# Reshaping a Nanobody Against Pyruvate Synthase

Our target was this sequence from Vulcanisaeta pyruvate synthase: MSEVREIIFYGKSGDGVHAVADQLVQRLIKQGFYVISYPEYDPERRETLAKIHVRVSREPIHVRGPVMNPEIAVFFDVRLLRDNQEALGARKIIVNSPSRELVTKYVGNVNGEIISINLNELRRTGADYTTQVVNLIIDTLLNGYTR

Our starting nanobody was this: QVQLVESGGGLVQAGDSLRLSCAASGRTFSLLGSGWFRQALGKEREFVAVINLIFGLTYYTDSVKGRFTISRDNAKNTVYLQMNSLKPEDTAVYYCARSRRSLLSELLSESGMDYWGQGTQVTVSS

Folding the sequences together gives this model.
Amino acid sequence: MSEVREIIFYGKSGDGVHAVADQLVQRLIKQGFYVISYPEYDPERRETLAKIHVRVSREPIHVRGPVMNPEIAVFFDVRLLRDNQEALGARKIIVNSPSRELVTKYVGNVNGEIISINLNELRRTGADYTTQVVNLIIDTLLNGYTR
Amino acid sequence: QVQLVESGGGLVQAGDSLRLSCAASGRTFSLLGSGWFRQALGKEREFVAVINLIFGLTYYTDSVKGRFTISRDNAKNTVYLQMNSLKPEDTAVYYCARSRRSLLSELLSESGMDYWGQGTQVTVSS
Repeated sequence: MSEVREIIFYGKSGDGVHAVADQLVQRLIKQGFYVISYPEYDPERRETLAKIHVRVSREPIHVRGPVMNPEIAVFFDVRLLRDNQEALGARKIIVNSPSRELVTKYVGNVNGEIISINLNELRRTGADYTTQVVNLIIDTLLNGYTR
Repeated sequence: QVQLVESGGGLVQAGDSLRLSCAASGRTFSLLGSGWFRQALGKEREFVAVINLIFGLTYYTDSVKGRFTISRDNAKNTVYLQMNSLKPEDTAVYYCARSRRSLLSELLSESGMDYWGQGTQVTVSS
């Protein structure tokens, strides 16, 4: 039995979203998973909005097209929640925000878990924040760990 | 270079609560994971609870879920284990540990830990 796990990353140019997605993909491939990853751009925006769609499975992936209902949604900017309603159905919503209260202003009530992270605090640890965010996603996605 | 000191152990009765503390000193800025392990007489040391010190994600061995809570105070460089509804089978030497790793799946075994405390005895009488 195979299960295709679906993730969307939401970010902007220069915020680190591509580096995190790339490292996640590489680590999953190294662990023997089949991975499909591709960016989606909104051509109408002056800044590059980056949606990165990722599918992960233990077996070859035959599904094509964009992720419509992600299991995990990862936001590098809390303001992107306003325009990306498909994410509100996700089981896990990981959001770069200074507080959970601010996230609640953008999403209201959701059925999934909200994990608020503060990237400024993460940089203070001296650790590679890309690796630490990837570890959080792997713990969430593959190992079922939560707060 | 890193020293871990456990405190809060003791002798209690079944149903009681205890809070263990693990204070870290030294060059701890790169230590991103922590946990509590325990070793009962005649048994191998097993994980009890682990925590990612950055995001606060936690994981518990099945026998303590709902009764034990691991937490941290990064400003005091201290990790806690609140143990409620203690049972005689919780009797063990409890060890705190710290790790450079933050991935919870790597913290569940002794090999994922870099520094250990000397242990504190918890005894739960029936």

The site combined a helical surface with the target's C-terminal tail. The binder's CDR2 lay against target Ile117, Leu122 and Leu136 and reached the tail, while CDR3 ran from target Gln132 past Asp139 to Tyr145. Numbering is sequential along each chain, with no antibody scheme.

All structures and binding outcomes here were predicted, not measured. Each variant was compared with the working design, the best one so far.

## 1. F55I+L103Y

We began with binder Phe55, which covered target Ile117, Leu122, Gln132 and Leu136, and binder Leu103, which met target Asn135, Ile138 and Asp139. Replacing both hurt predicted binding. No reliable complex emerged, and either substitution could have been responsible.

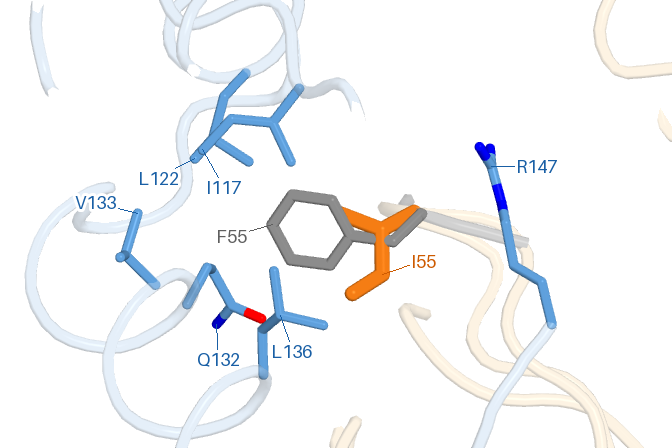
F55I is overlaid on the earlier pose near target Ile117, Leu122 and Leu136, with the old side chain gray, the new orange and target residues blue. Throughout, dashed lines are the polar contacts of just the one model drawn; the discussion ignores those that don't recur across predictions.

## 2. L103Q

Next, binder Leu103 alone became glutamine, beside target Ile138. Predicted binding went down, and the pose became uncertain. A polar amide was probably a poor partner for that isoleucine.

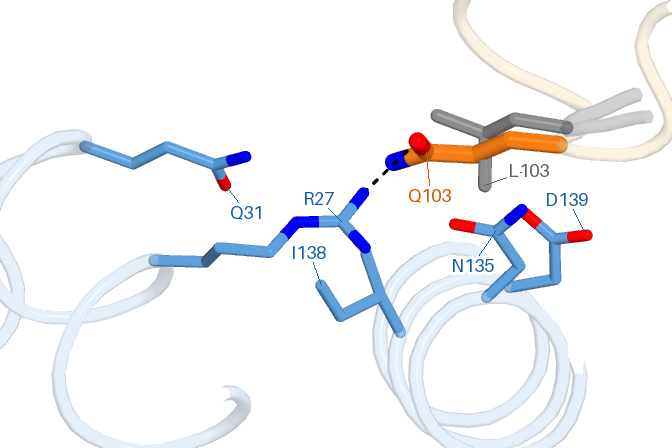
L103Q is shown with target Asn135, Ile138 and Asp139.

## 3. L32Y

In CDR1, binder Leu32 only grazed target Gln132. The tyrosine variant performed better than the working design in the predictions. Tyr32 rested against target Ala127 and Gln132, its longer ring apparently bridging a gap. We carried it forward.

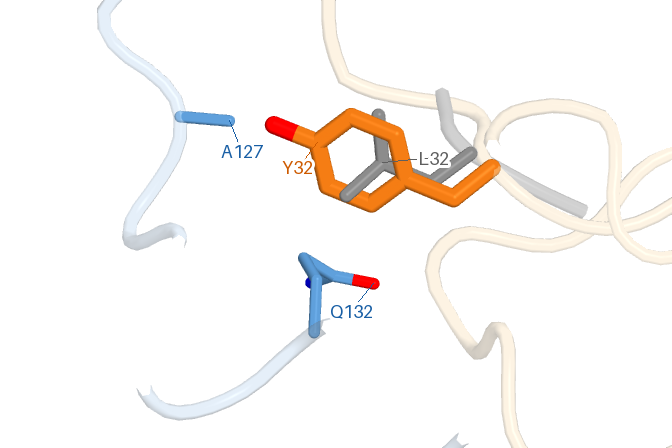
L32Y is shown with target Ala127 and Gln132.

## 4. L57N+S109R

Binder Leu57 leaned on target Leu136, while binder Ser109 had no lasting partner. With both replaced, predicted binding was judged far worse. The model could not place the binder reliably, so the cause stayed open.

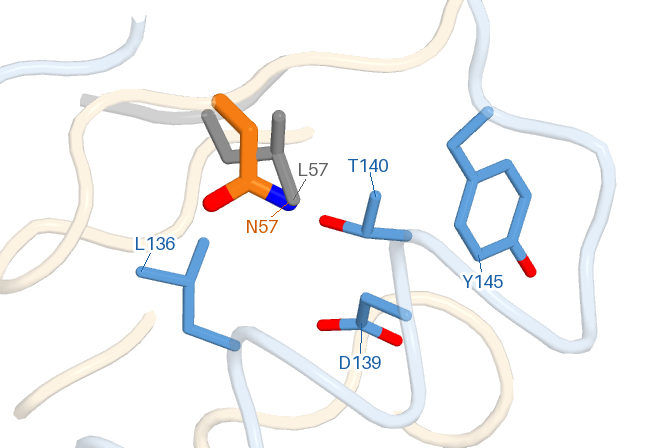
L57N is overlaid on the earlier pose near target Leu136, Asp139 and Tyr145.

## 5. S105L

Binder Ser105 sat against target Tyr145. With leucine there, predicted binding was much lower. There was no dependable pose, and so no contacts to explain the drop.

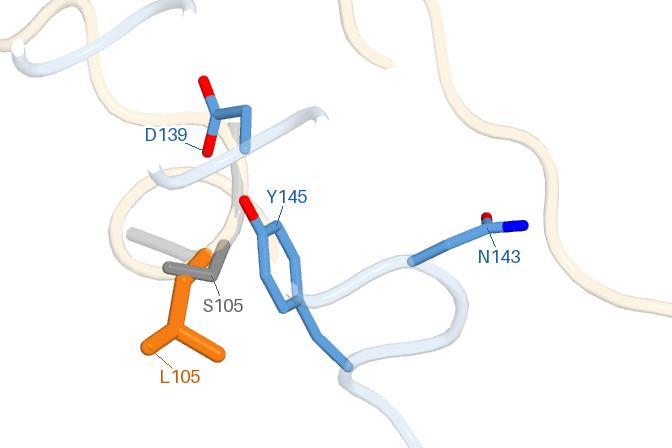
S105L is shown with target Asp139, Asn143 and Tyr145.

## 6. Y32V+I54F

Here binder Tyr32, on target Ala127 and Gln132, shrank, while binder Ile54, on target Leu122 and Gln132, grew. The modelled binder appeared to bind far less tightly and had no convincing pose. Valine may have fallen short, or phenylalanine may have crowded the surface.

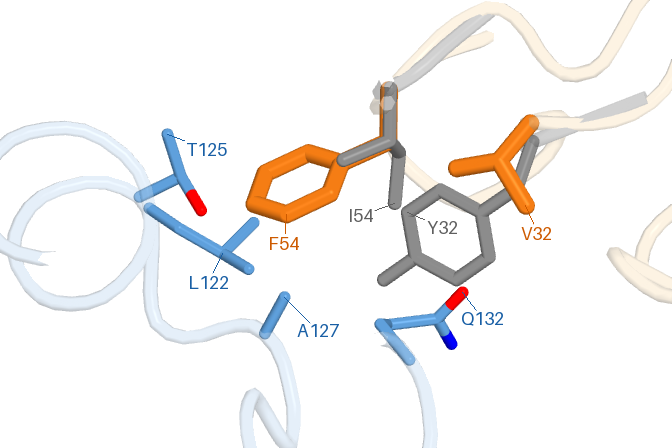
Y32V+I54F is overlaid on the earlier pose near target Leu122, Ala127 and Gln132.

## 7. L103G

We returned to binder Leu103, removing the side chain that touched target Asn135, Ile138 and Asp139. The change badly hurt predicted binding, leaving the pose unresolved. Taken with the glutamine result, this suggested a need for nonpolar bulk, though glycine could also have loosened the loop.

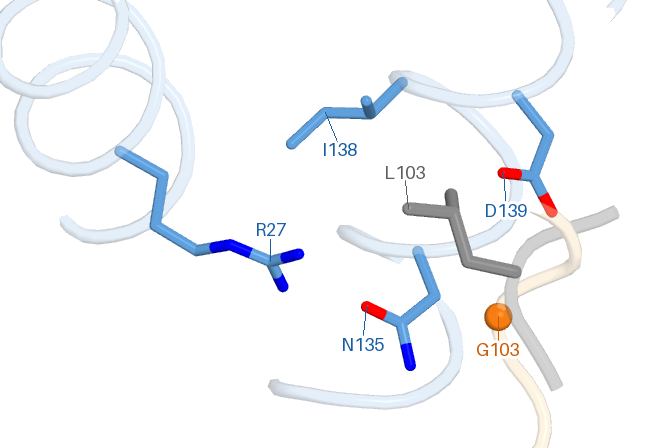
L103G is shown with target Asn135, Ile138 and Asp139.

## 8. F55P

Proline replaced binder Phe55, which in the working design spanned target Ile117, Leu122, Gln132, Val133 and Leu136. Predicted binding went sharply down, with no trustworthy complex. Proline probably covered too little of this greasy patch, and may have distorted CDR2.

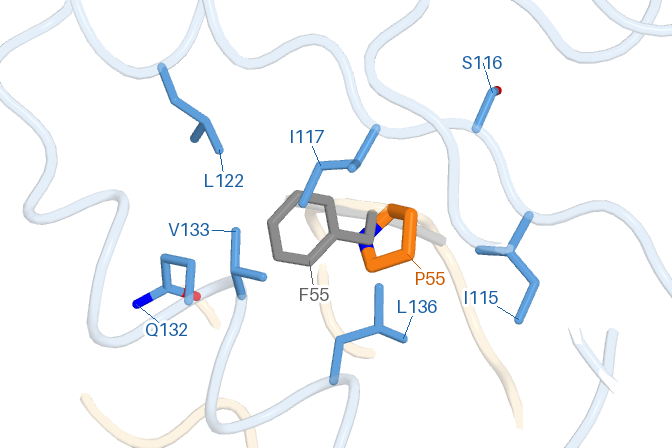
F55P is shown with target Ile117, Leu122, Val133 and Leu136.

## 9. S105L+L108R

Binder Ser105 rested on target Tyr145, and binder Leu108 brushed the same ring. With both substituted, the variant was predicted to perform far better, and it became the working design.

Leu105 packed against target Leu142 and Gly144 and hydrogen-bonded through its backbone to target Asp139. Arg108 lay on target Gly144 and hydrogen-bonded to the backbone of target Asn143 and Gly144. Elsewhere, binder Leu57 reached target Tyr145 and binder Tyr59 reached target Gly144, while binder Ile54 left target Gln132.

Arginine suits exposed backbone carbonyls, and it may have held the tail where leucine could pack. S105L alone had scored poorly, so context evidently mattered, but L108R was never tested alone.

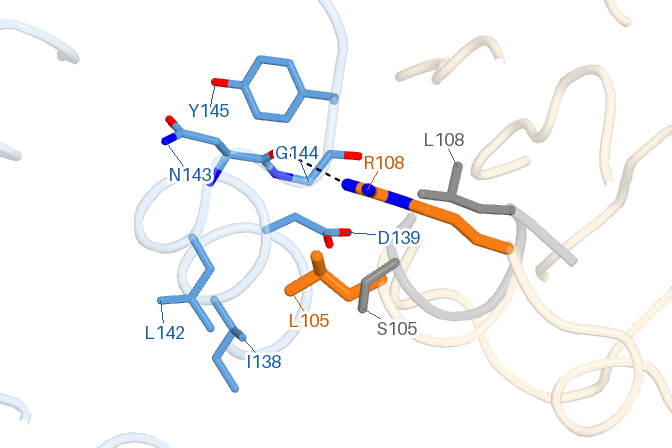
S105L+L108R is shown with target Asp139, Leu142, Asn143 and Gly144.

## 10. L57N+S109R

This pair came up again, with binder Leu57 now touching target Leu136 and Tyr145, and binder Ser109 still free. Predicted binding was judged about equivalent, and the working design stayed.

Asn57 kept only target Leu136, and Arg109 found no partner. Binder Thr58 lost its backbone bond to target Thr146, while binder Phe55 gained target Val133. Perhaps the remodelled CDR3 now compensated for a pair that had been so costly earlier.

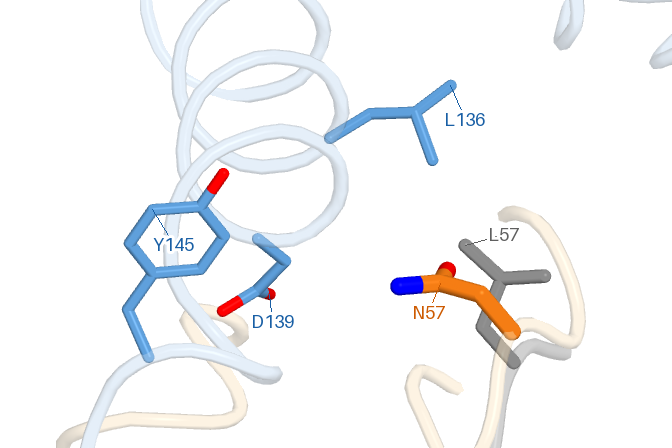
L57N is shown with target Leu136, Asp139 and Tyr145.

## 11. T58N+Y59I

Binder Thr58 paired backbone to backbone with target Thr146, and binder Tyr59 lay on target Gly144 and Tyr145. For this double substitution, predicted binding was lower. Neither new residue kept a steady contact, and binder Leu57 and Leu104 also left target Tyr145. The hold on the tail seemed to have loosened, though we could not say which substitution did it.

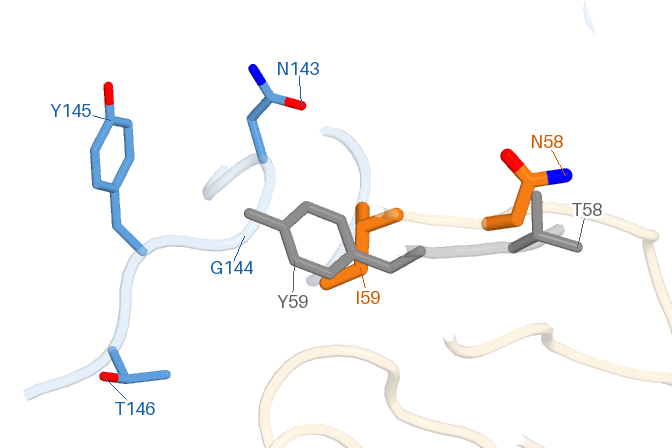
T58N+Y59I is shown with target Gly144, Tyr145 and Thr146.

## 12. T58R

Now binder Thr58, the backbone partner of target Thr146, changed alone. With arginine, the modelled binder appeared to bind much less tightly. The hydrogen bond disappeared, and Arg58 merely skimmed target Tyr145, Thr146 and Arg147.

Threonine favors an extended backbone, which neither replacement may have held as well. Repulsion from target Arg147 may have added to the cost here.

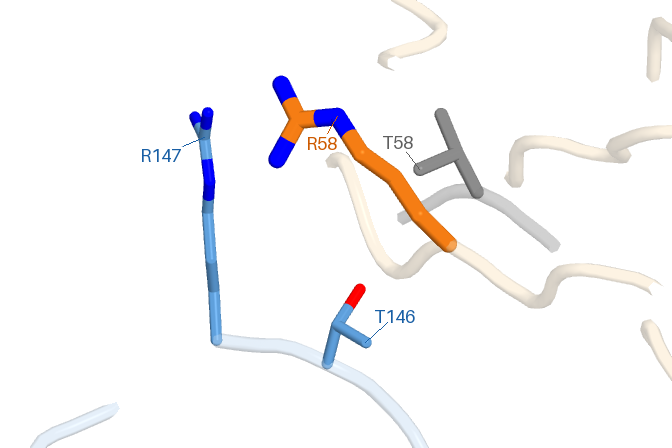
T58R is shown with target Thr146 and Arg147.

## 13. L105K+R108T

These substitutions replaced binder Leu105, on target Asp139, Leu142 and Gly144, and binder Arg108, bonded to the tail's backbone. The change severely hurt predicted binding. Lys105 only grazed target Gln31 and Asp139, and Thr108 had no lasting contact. Losing nonpolar packing and hydrogen bonds together probably explained the fall.

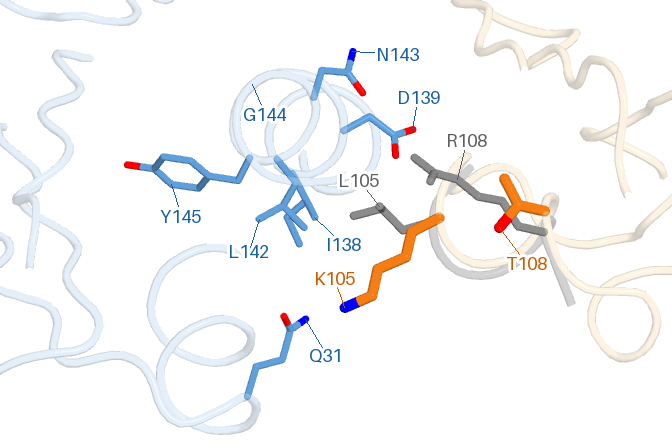
L105K+R108T is shown with target Gln31, Asp139, Leu142 and Gly144.

## 14. L57S

Binder Leu57, against target Leu136 and Tyr145, became serine. Predicted binding went down. Ser57 scarcely reached target Leu136, and the neighboring backbone bond to target Thr146 disappeared. The asparagine variant had lost that bond without penalty on this same working design, so serine's shorter reach was the likelier cause.

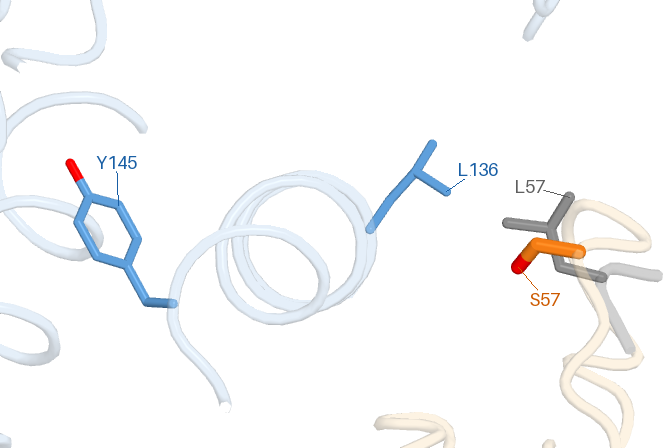
L57S is shown with target Leu136 and Tyr145.

## 15. L105Q

Glutamine replaced binder Leu105, which touched target Asp139, Leu142 and Gly144, while binder Arg108 stayed. This variant performed far worse in the predictions. Gln105 lost the packing and the backbone bond, just brushing target Asp139 and Asn143. Arginine evidently could not sustain this arrangement without a nonpolar partner at 105.

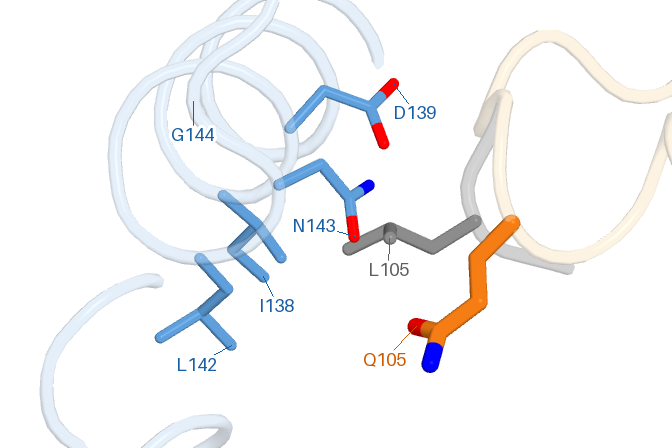
L105Q is shown with target Asp139, Leu142 and Asn143.

## 16. L104Y

Binder Leu104 packed among target Asp139, Gly144 and Tyr145, with a backbone hydrogen bond to that aspartate. With tyrosine, predicted binding was judged far worse. No reliable pose remained, and the ring may simply have been too large for the space.

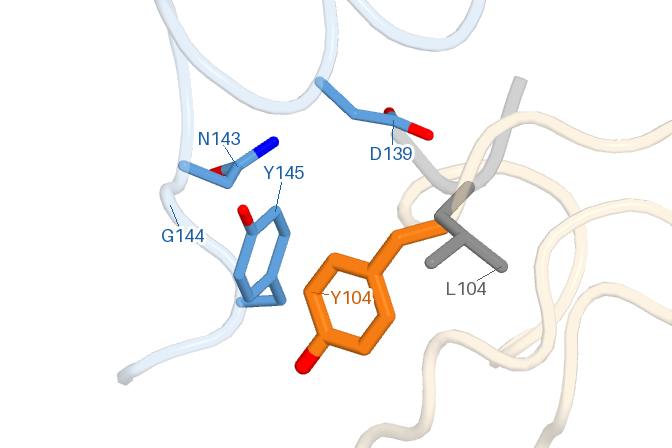
L104Y is shown with target Asp139, Gly144 and Tyr145.

## What the predictions favored

The best design was variant 9, carrying L32Y+S105L+L108R. It was predicted to bind far better than the start, with a confidently modelled interface.

Its sequence was this: QVQLVESGGGLVQAGDSLRLSCAASGRTFSLYGSGWFRQALGKEREFVAVINLIFGLTYYTDSVKGRFTISRDNAKNTVYLQMNSLKPEDTAVYYCARSRRSLLLELRSESGMDYWGQGTQVTVSS

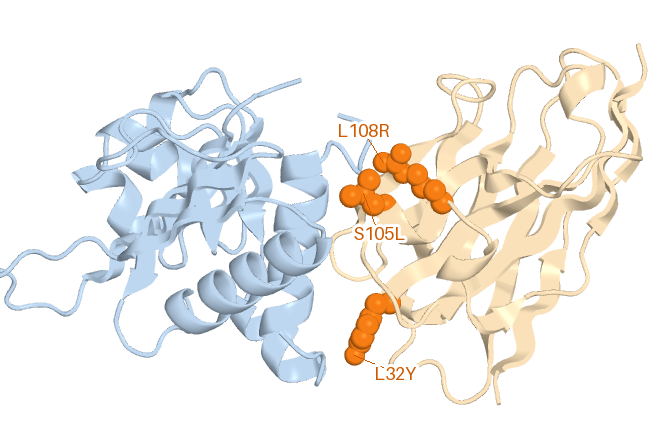
The final complex is shown with the target pale blue, the binder pale orange and the substituted side chains as orange spheres.

So what did this target want? On its helical surface, the predictions favored nonpolar cover: binder Phe55 over target Ile117, Leu122 and Leu136, binder Ile54 against target Leu122, and binder Leu103 against target Ile138. At the edge, they favored the reach of binder Tyr32 toward target Ala127. Binder Ser102, never varied, hydrogen-bonded to target Gln132 and Asn135.

Toward the tail, they favored binder Leu104 and Leu105, whose backbones bonded to target Asp139, with Leu105 accompanied by an arginine at 108 to bind the target's backbone. Binder Thr58 and Tyr59 held the tail from the CDR2 side. Binder position 57 was more forgiving, accepting asparagine alongside S109R once CDR3 had changed.

The predictions argued against glutamine or glycine at binder position 103, tyrosine at 104, long polar side chains at 105, proline at 55, serine at 57 and arginine at 58. They also cautioned against judging a substitution apart from its neighbors, since leucine at 105 was favored only with arginine at 108.